Client: The target is a DUF695 domain-containing protein from Actinoplanes, possibly just one domain of it.

Target sequence: MTEQAVQIGLDLDGEGLPTSEQVAAVRRLERSIEAAIAADDTGELDGDEFGGGQVTLYLYGPDADRLLASVEQLVKDFPAADRWAELRYGDLDDPSALERRIQL

Starting antibody Fv: VH: EVQLLESGPGLVKPSQTLSLTCTVSGGSFKRKRGVVSWIRQHPGKGLEWIGYIYKSGSTYYNPSLKSRVAMSVDTSKNQFSLTLSSVTAADTAVYYCARIMAFFRRLDIWGQGTLVTVSS VL: DIQMTQSPSSLSASVGDRVTIACRASQSISSYLNWYQQKPGKAPKLLIYATSILQSGVPSRFSGSGSGTDFTLTISSVRPEDFATYFCQQAYSYPLTFGQGTKVDIK

Consultant: Every structure and effect on binding here is a computed prediction, not a measurement.

Client: Numbering each chain sequentially, the first candidate makes heavy S28G and Y52F. What happens?

Consultant: Heavy Ser28, in CDR-H1, rests against target Glu49, and Tyr52, in CDR-H2, against target Leu92. Predicted binding is unchanged. Gly28 only grazes the target, while Phe52 keeps Leu92 and reaches Asp93. The starting design remains the template.

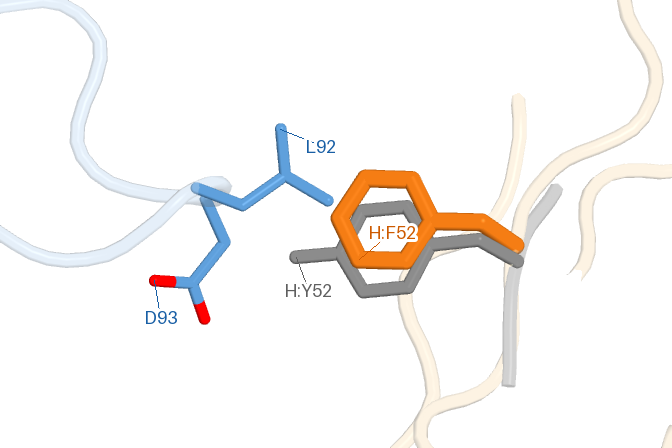
Heavy Y52F beside target Leu92 and Asp93, with the old side chain gray, the new one orange and target residues blue. In every panel, a dashed line is a polar contact in that particular model; a bond that most other predictions lack is treated as absent in the text.

Client: And heavy Y52F alone?

Consultant: This isolates the ring on target Leu92. Predicted binding again holds level. Phenylalanine meets Leu92 and Asp93, so the hydroxyl appears dispensable.

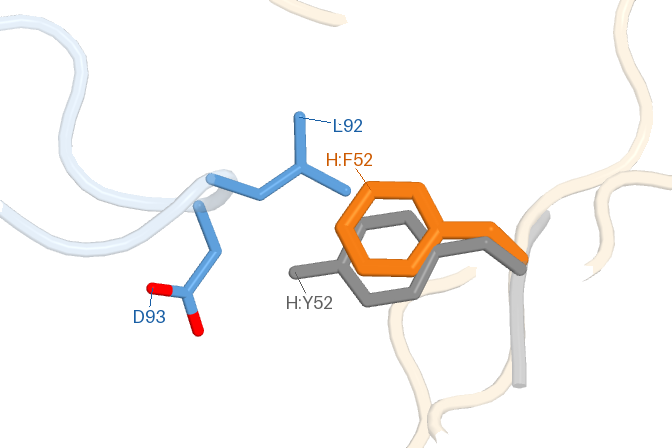
Heavy Y52F with target Leu92 and Asp93.

Client: What about heavy R105V?

Consultant: Arg105, in CDR-H3, hydrogen-bonds to the backbone of target Leu92 and Asp94, close to the like-charged Arg88. The edit is predicted to impair binding. Valine touches Leu92 and Pro95, but its side chain cannot donate hydrogen bonds, which may cost more than removing the repulsion saves.

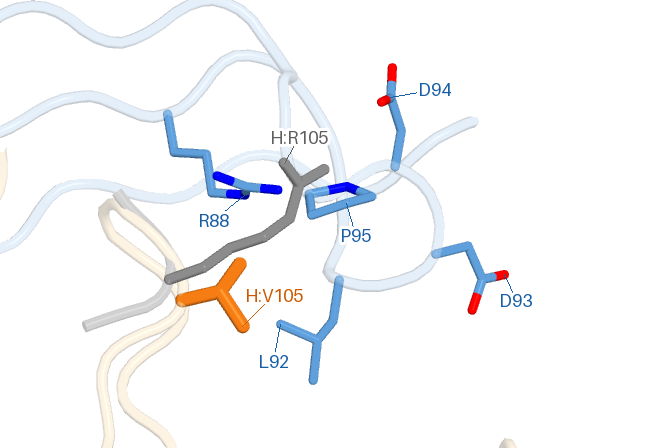
Heavy R105V among target Arg88, Leu92, Asp94 and Pro95.

Client: Suppose we make heavy A102Y and F103V.

Consultant: Both sit in CDR-H3. Ala102 hardly reaches the target, while Phe103 lies against its Glu86, Leu87, Glu99 and Arg100. Predicted binding is stronger, and this becomes the template. Tyr102 nestles among target Ala5, Tyr60, Arg88, Asp91 and Leu92, hydrogen-bonding to the backbone of Glu3, Gly90 and Leu92. Val103 keeps most of the old neighbors and adds a backbone hydrogen bond to Gln7. The ring probably fills empty space while the smaller valine lets the loop settle, though their contributions cannot be separated.

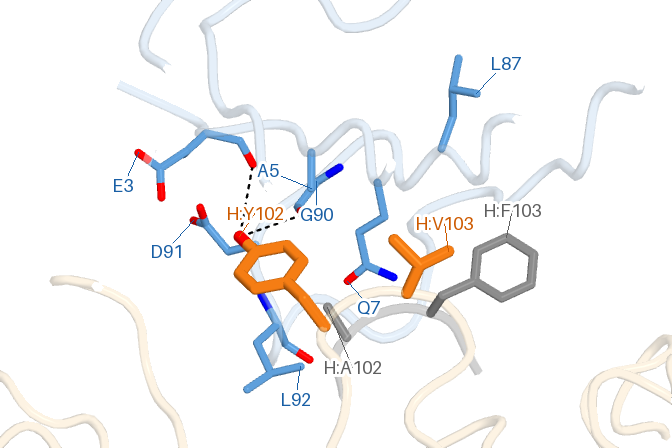
Heavy A102Y and F103V near target Glu3, Ala5, Gln7, Leu87 and Leu92.

Client: How do heavy K32I and F104Y fare?

Consultant: Lys32, in CDR-H1, forms a salt bridge with target Glu44 and a backbone hydrogen bond to Asp46. Phe104, in CDR-H3, lies along target Glu86, Glu99, Arg100 and Arg101. Together the edits weaken predicted binding. Ile32 loses both polar links, and Tyr104 trades its packing against the arginines for a hydrogen bond to Arg101's backbone. Either change could be responsible.

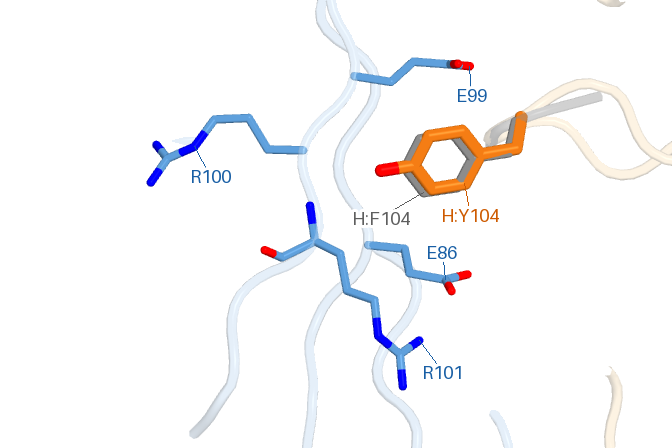
Heavy F104Y with target Glu86, Glu99, Arg100 and Arg101.

Client: What of heavy V35I with light Y32K?

Consultant: Heavy Val35, in CDR-H1, touches target Leu92. Light Tyr32, in CDR-L1, leans on target Glu99 and hydrogen-bonds to its backbone. The pair is predicted to improve binding, so both enter the template. Ile35 stays on Leu92, while light Lys32 makes a salt bridge with Glu99 and a hydrogen bond to Ala97's backbone. The charge pairing plausibly helps despite nearby target Arg88, but neither edit is tested alone.

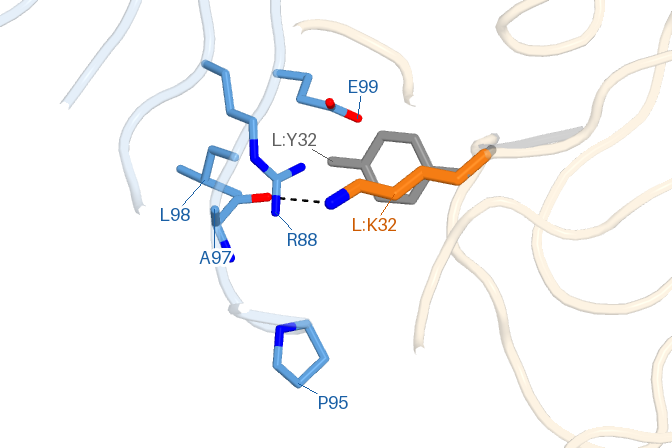
Light Y32K near target Arg88, Ala97 and Glu99.

Client: What does heavy R33Y do?

Consultant: Arg33, in CDR-H1, forms salt bridges with target Glu3, Glu44 and Asp46 and contacts Tyr60. Predicted binding stays about the same. Tyrosine hydrogen-bonds to both glutamates and keeps the backbone bond to Asp46, so neutral polar contacts can apparently replace the charge.

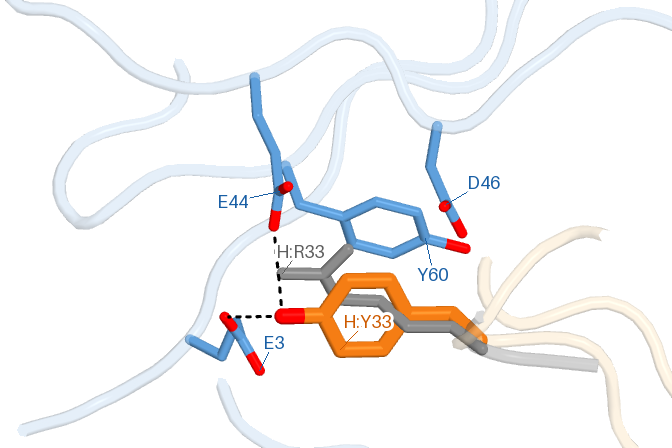
Heavy R33Y facing target Glu3, Glu44, Asp46 and Tyr60.

Client: And heavy F104Y with light Y49D?

Consultant: Heavy Phe104 occupies the patch around target Glu99. Light Tyr49, a framework residue, hydrogen-bonds to target Glu86 and Arg101. Predicted binding is reduced. Asp49 gains a salt bridge with Arg101 but puts negative charge beside Glu86, while Tyr104 bonds to the backbone of Arg100 and Arg101. Repulsion or an ill-fitting hydroxyl could explain the decline.

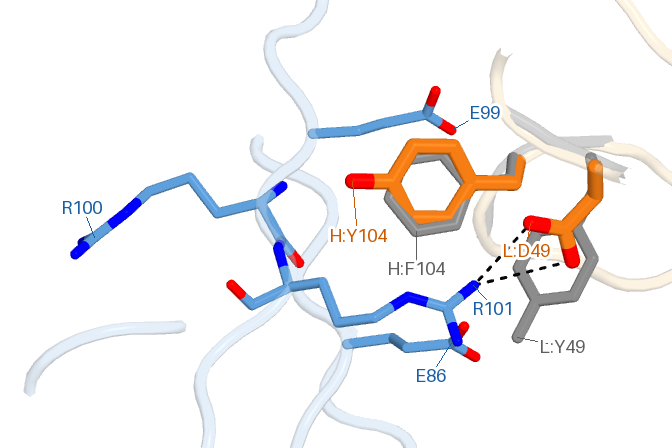
Heavy F104Y and light Y49D with target Glu86, Glu99, Arg100 and Arg101.

Client: What if heavy F104Y accompanies light I53P?

Consultant: Light Ile53, in CDR-L2, touches target Arg101, as heavy Phe104 does. Predicted binding is weaker. Proline retains that contact, but Tyr104 bonds to Arg101's backbone and lies snugly only against Glu99. F104Y recurs in these weaker candidates, which suggests the hydroxyl disturbs the ring's seating, although it always comes with another edit.

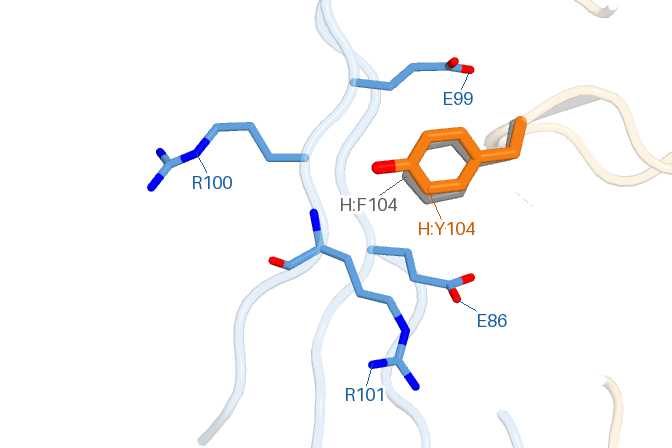
Heavy F104Y beside target Glu86, Glu99, Arg100 and Arg101.

Client: How about heavy R33T and light Y49F?

Consultant: Heavy Arg33 engages the target's acidic cluster, and light Tyr49 bonds to target Glu86 and Arg101. There is no clear change in predicted binding. Thr33 hydrogen-bonds to Asp46 and touches Tyr58, while Phe49 makes only glancing contact. Heavy Lys32 loses its salt bridge, but heavy Ser28 and Lys30 gain backbone bonds to target Asp48 and Asp46, so the loop may compensate by shifting.

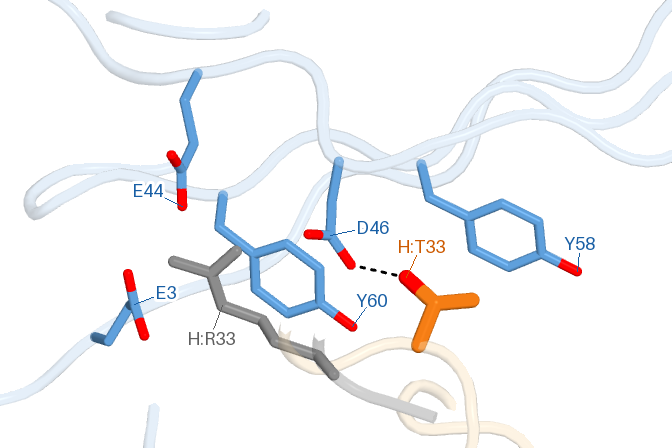
Heavy R33T near target Glu3, Glu44, Asp46, Tyr58 and Tyr60.

Client: What comes of heavy Y54D and light Y92F?

Consultant: Heavy Tyr54, in CDR-H2, contacts target Leu92, and light Tyr92, in CDR-L3, contacts target Pro95. Predicted binding is essentially unchanged. Asp54 has no lasting contact and Phe92 just brushes Pro95, suggesting that both positions are peripheral.

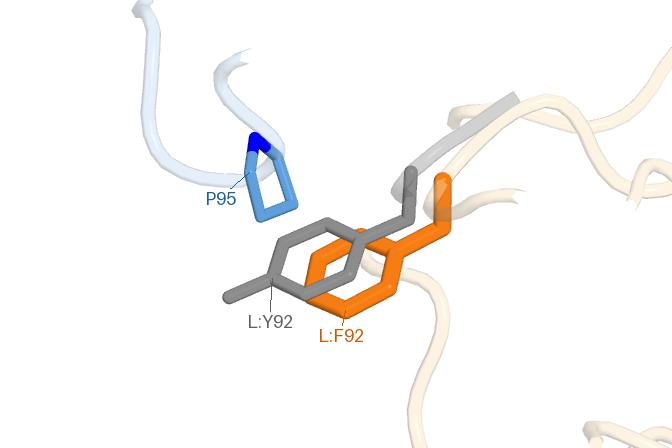
Light Y92F beside target Pro95.

Client: And heavy R33H with Y102K?

Consultant: Arg33 pairs with the target's acids, and Tyr102 fills the space between its Ala5, Tyr60 and Leu92. These edits are predicted to impair binding. His33 still bonds to Asp46. Lys102 gains a salt bridge with Glu3 but gives up the tyrosine's hydrogen bonds and much of its packing, and heavy Val103 loses its bond to target Gln7. Since position 33 tolerates other replacements, the missing ring is the likelier cause.

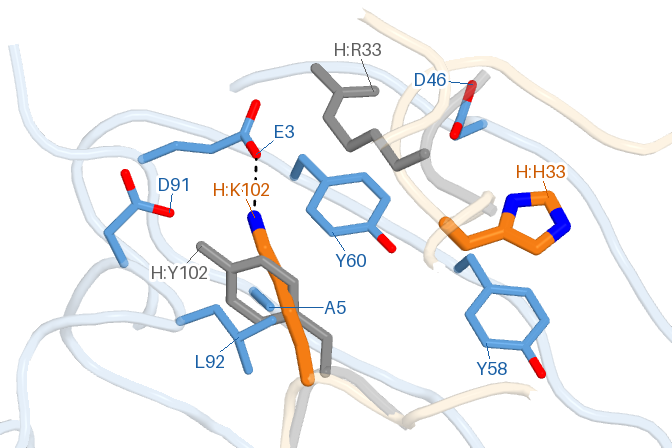
Heavy R33H and Y102K among target Glu3, Ala5, Asp46, Tyr60 and Leu92.

Client: What about heavy Y102F and R105H?

Consultant: Tyr102 both packs and hydrogen-bonds around target Leu92, while Arg105 touches target Arg88 and bonds to Leu92's backbone. Predicted binding holds steady. Phe102 preserves the packing and makes a backbone bond to Gln7, and His105 keeps the bond to Leu92. The ring at 102 seems to matter more than its hydroxyl, and hydrogen bonding at 105 more than charge.

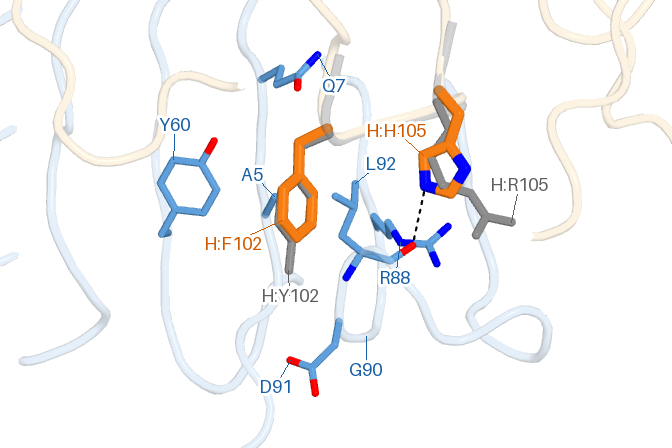
Heavy Y102F and R105H near target Ala5, Gln7, Tyr60, Arg88 and Leu92.

Client: What happens with light Y94F?

Consultant: In the template, light Tyr94, in CDR-L3, rests on target Leu92 and Asp93 without a hydrogen bond. Predicted binding is improved, and the edit is carried forward. Phenylalanine has the same neighbors, so the local contacts don't explain the gain. Shedding an unpaired hydroxyl may help, as may a distant new bond from heavy Ser28 to the backbone of target Asp48.

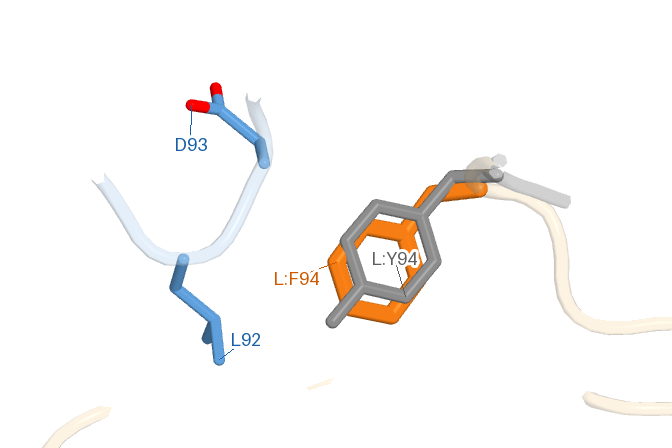
Light Y94F against target Leu92 and Asp93.

Client: And heavy I35N?

Consultant: Ile35 is among the side chains surrounding target Leu92. The edit leaves predicted binding about where it is. Asparagine makes no persistent contact, so this position probably contributes little, hinting that light Y32K matters more in the earlier pair.

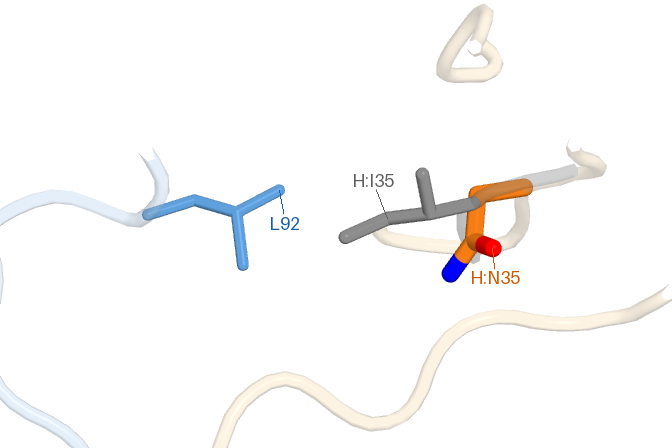
Heavy I35N near target Leu92.

Client: How do heavy Y102R and F104K fare?

Consultant: Tyr102 sits between target Tyr60 and Leu92, and Phe104 spans target Glu86 and Glu99 through Arg101. Predicted binding is far weaker. Arg102 forms a salt bridge with Glu3 but packs less broadly, and Lys104 retains only the backbone bond to Glu99. Heavy Val103 also loses its bond to target Gln7. Flexible charged chains seem to be poor substitutes for these rings, even beside acidic residues.

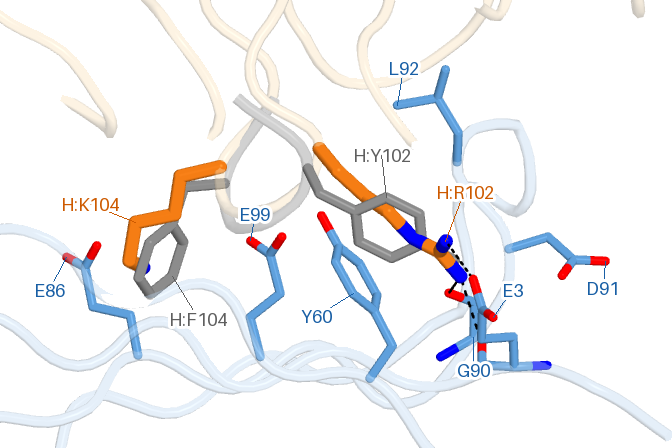
Heavy Y102R and F104K with target Glu3, Tyr60, Glu86, Leu92 and Glu99.

Client: Which design is best overall?

Consultant: The one carrying heavy V35I, A102Y and F103V with light Y32K and Y94F. Its predicted binding is far stronger than the starting design's, and the interface is modelled with confidence.

Final sequence: VH: EVQLLESGPGLVKPSQTLSLTCTVSGGSFKRKRGIVSWIRQHPGKGLEWIGYIYKSGSTYYNPSLKSRVAMSVDTSKNQFSLTLSSVTAADTAVYYCARIMYVFRRLDIWGQGTLVTVSS VL: DIQMTQSPSSLSASVGDRVTIACRASQSISSKLNWYQQKPGKAPKLLIYATSILQSGVPSRFSGSGSGTDFTLTISSVRPEDFATYFCQQAYSFPLTFGQGTKVDIK

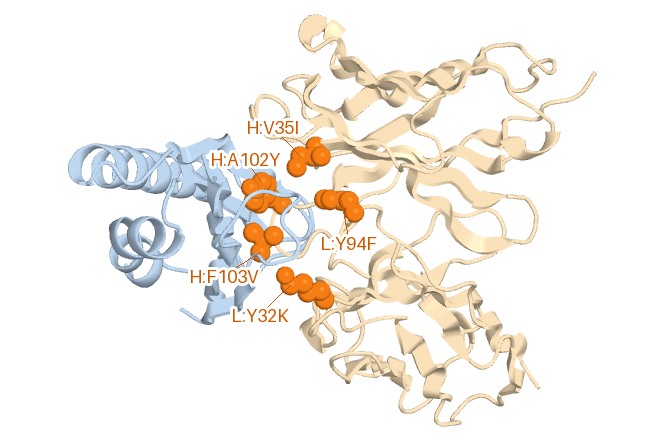
The final complex, with the target pale blue, the binder pale orange and side chains that differ from the start as orange spheres.

Client: So what does this target want from a binder?

Consultant: The predictions favor an interface centered on CDR-H3. That means an aromatic ring at heavy 102 between target Tyr60 and Leu92, a compact valine at 103, phenylalanine at 104 along Glu99, and a hydrogen-bond donor at 105 toward Leu92's backbone. On the light chain they favor lysine at 32, facing target Glu99, and phenylalanine at 94, against Leu92. Heavy 33 accepts varied polar side chains, and heavy 35, 52 and 54 tolerate the changes tried.

They disfavor valine at heavy 105. With less certainty, because these edits come in pairs, they also disfavor positive charges at heavy 102 or 104, tyrosine at 104, isoleucine at heavy 32, and aspartate or proline at light 49 and 53, respectively. Although the target surface is acidic, a new salt bridge does not appear to repay the loss of a well-seated ring.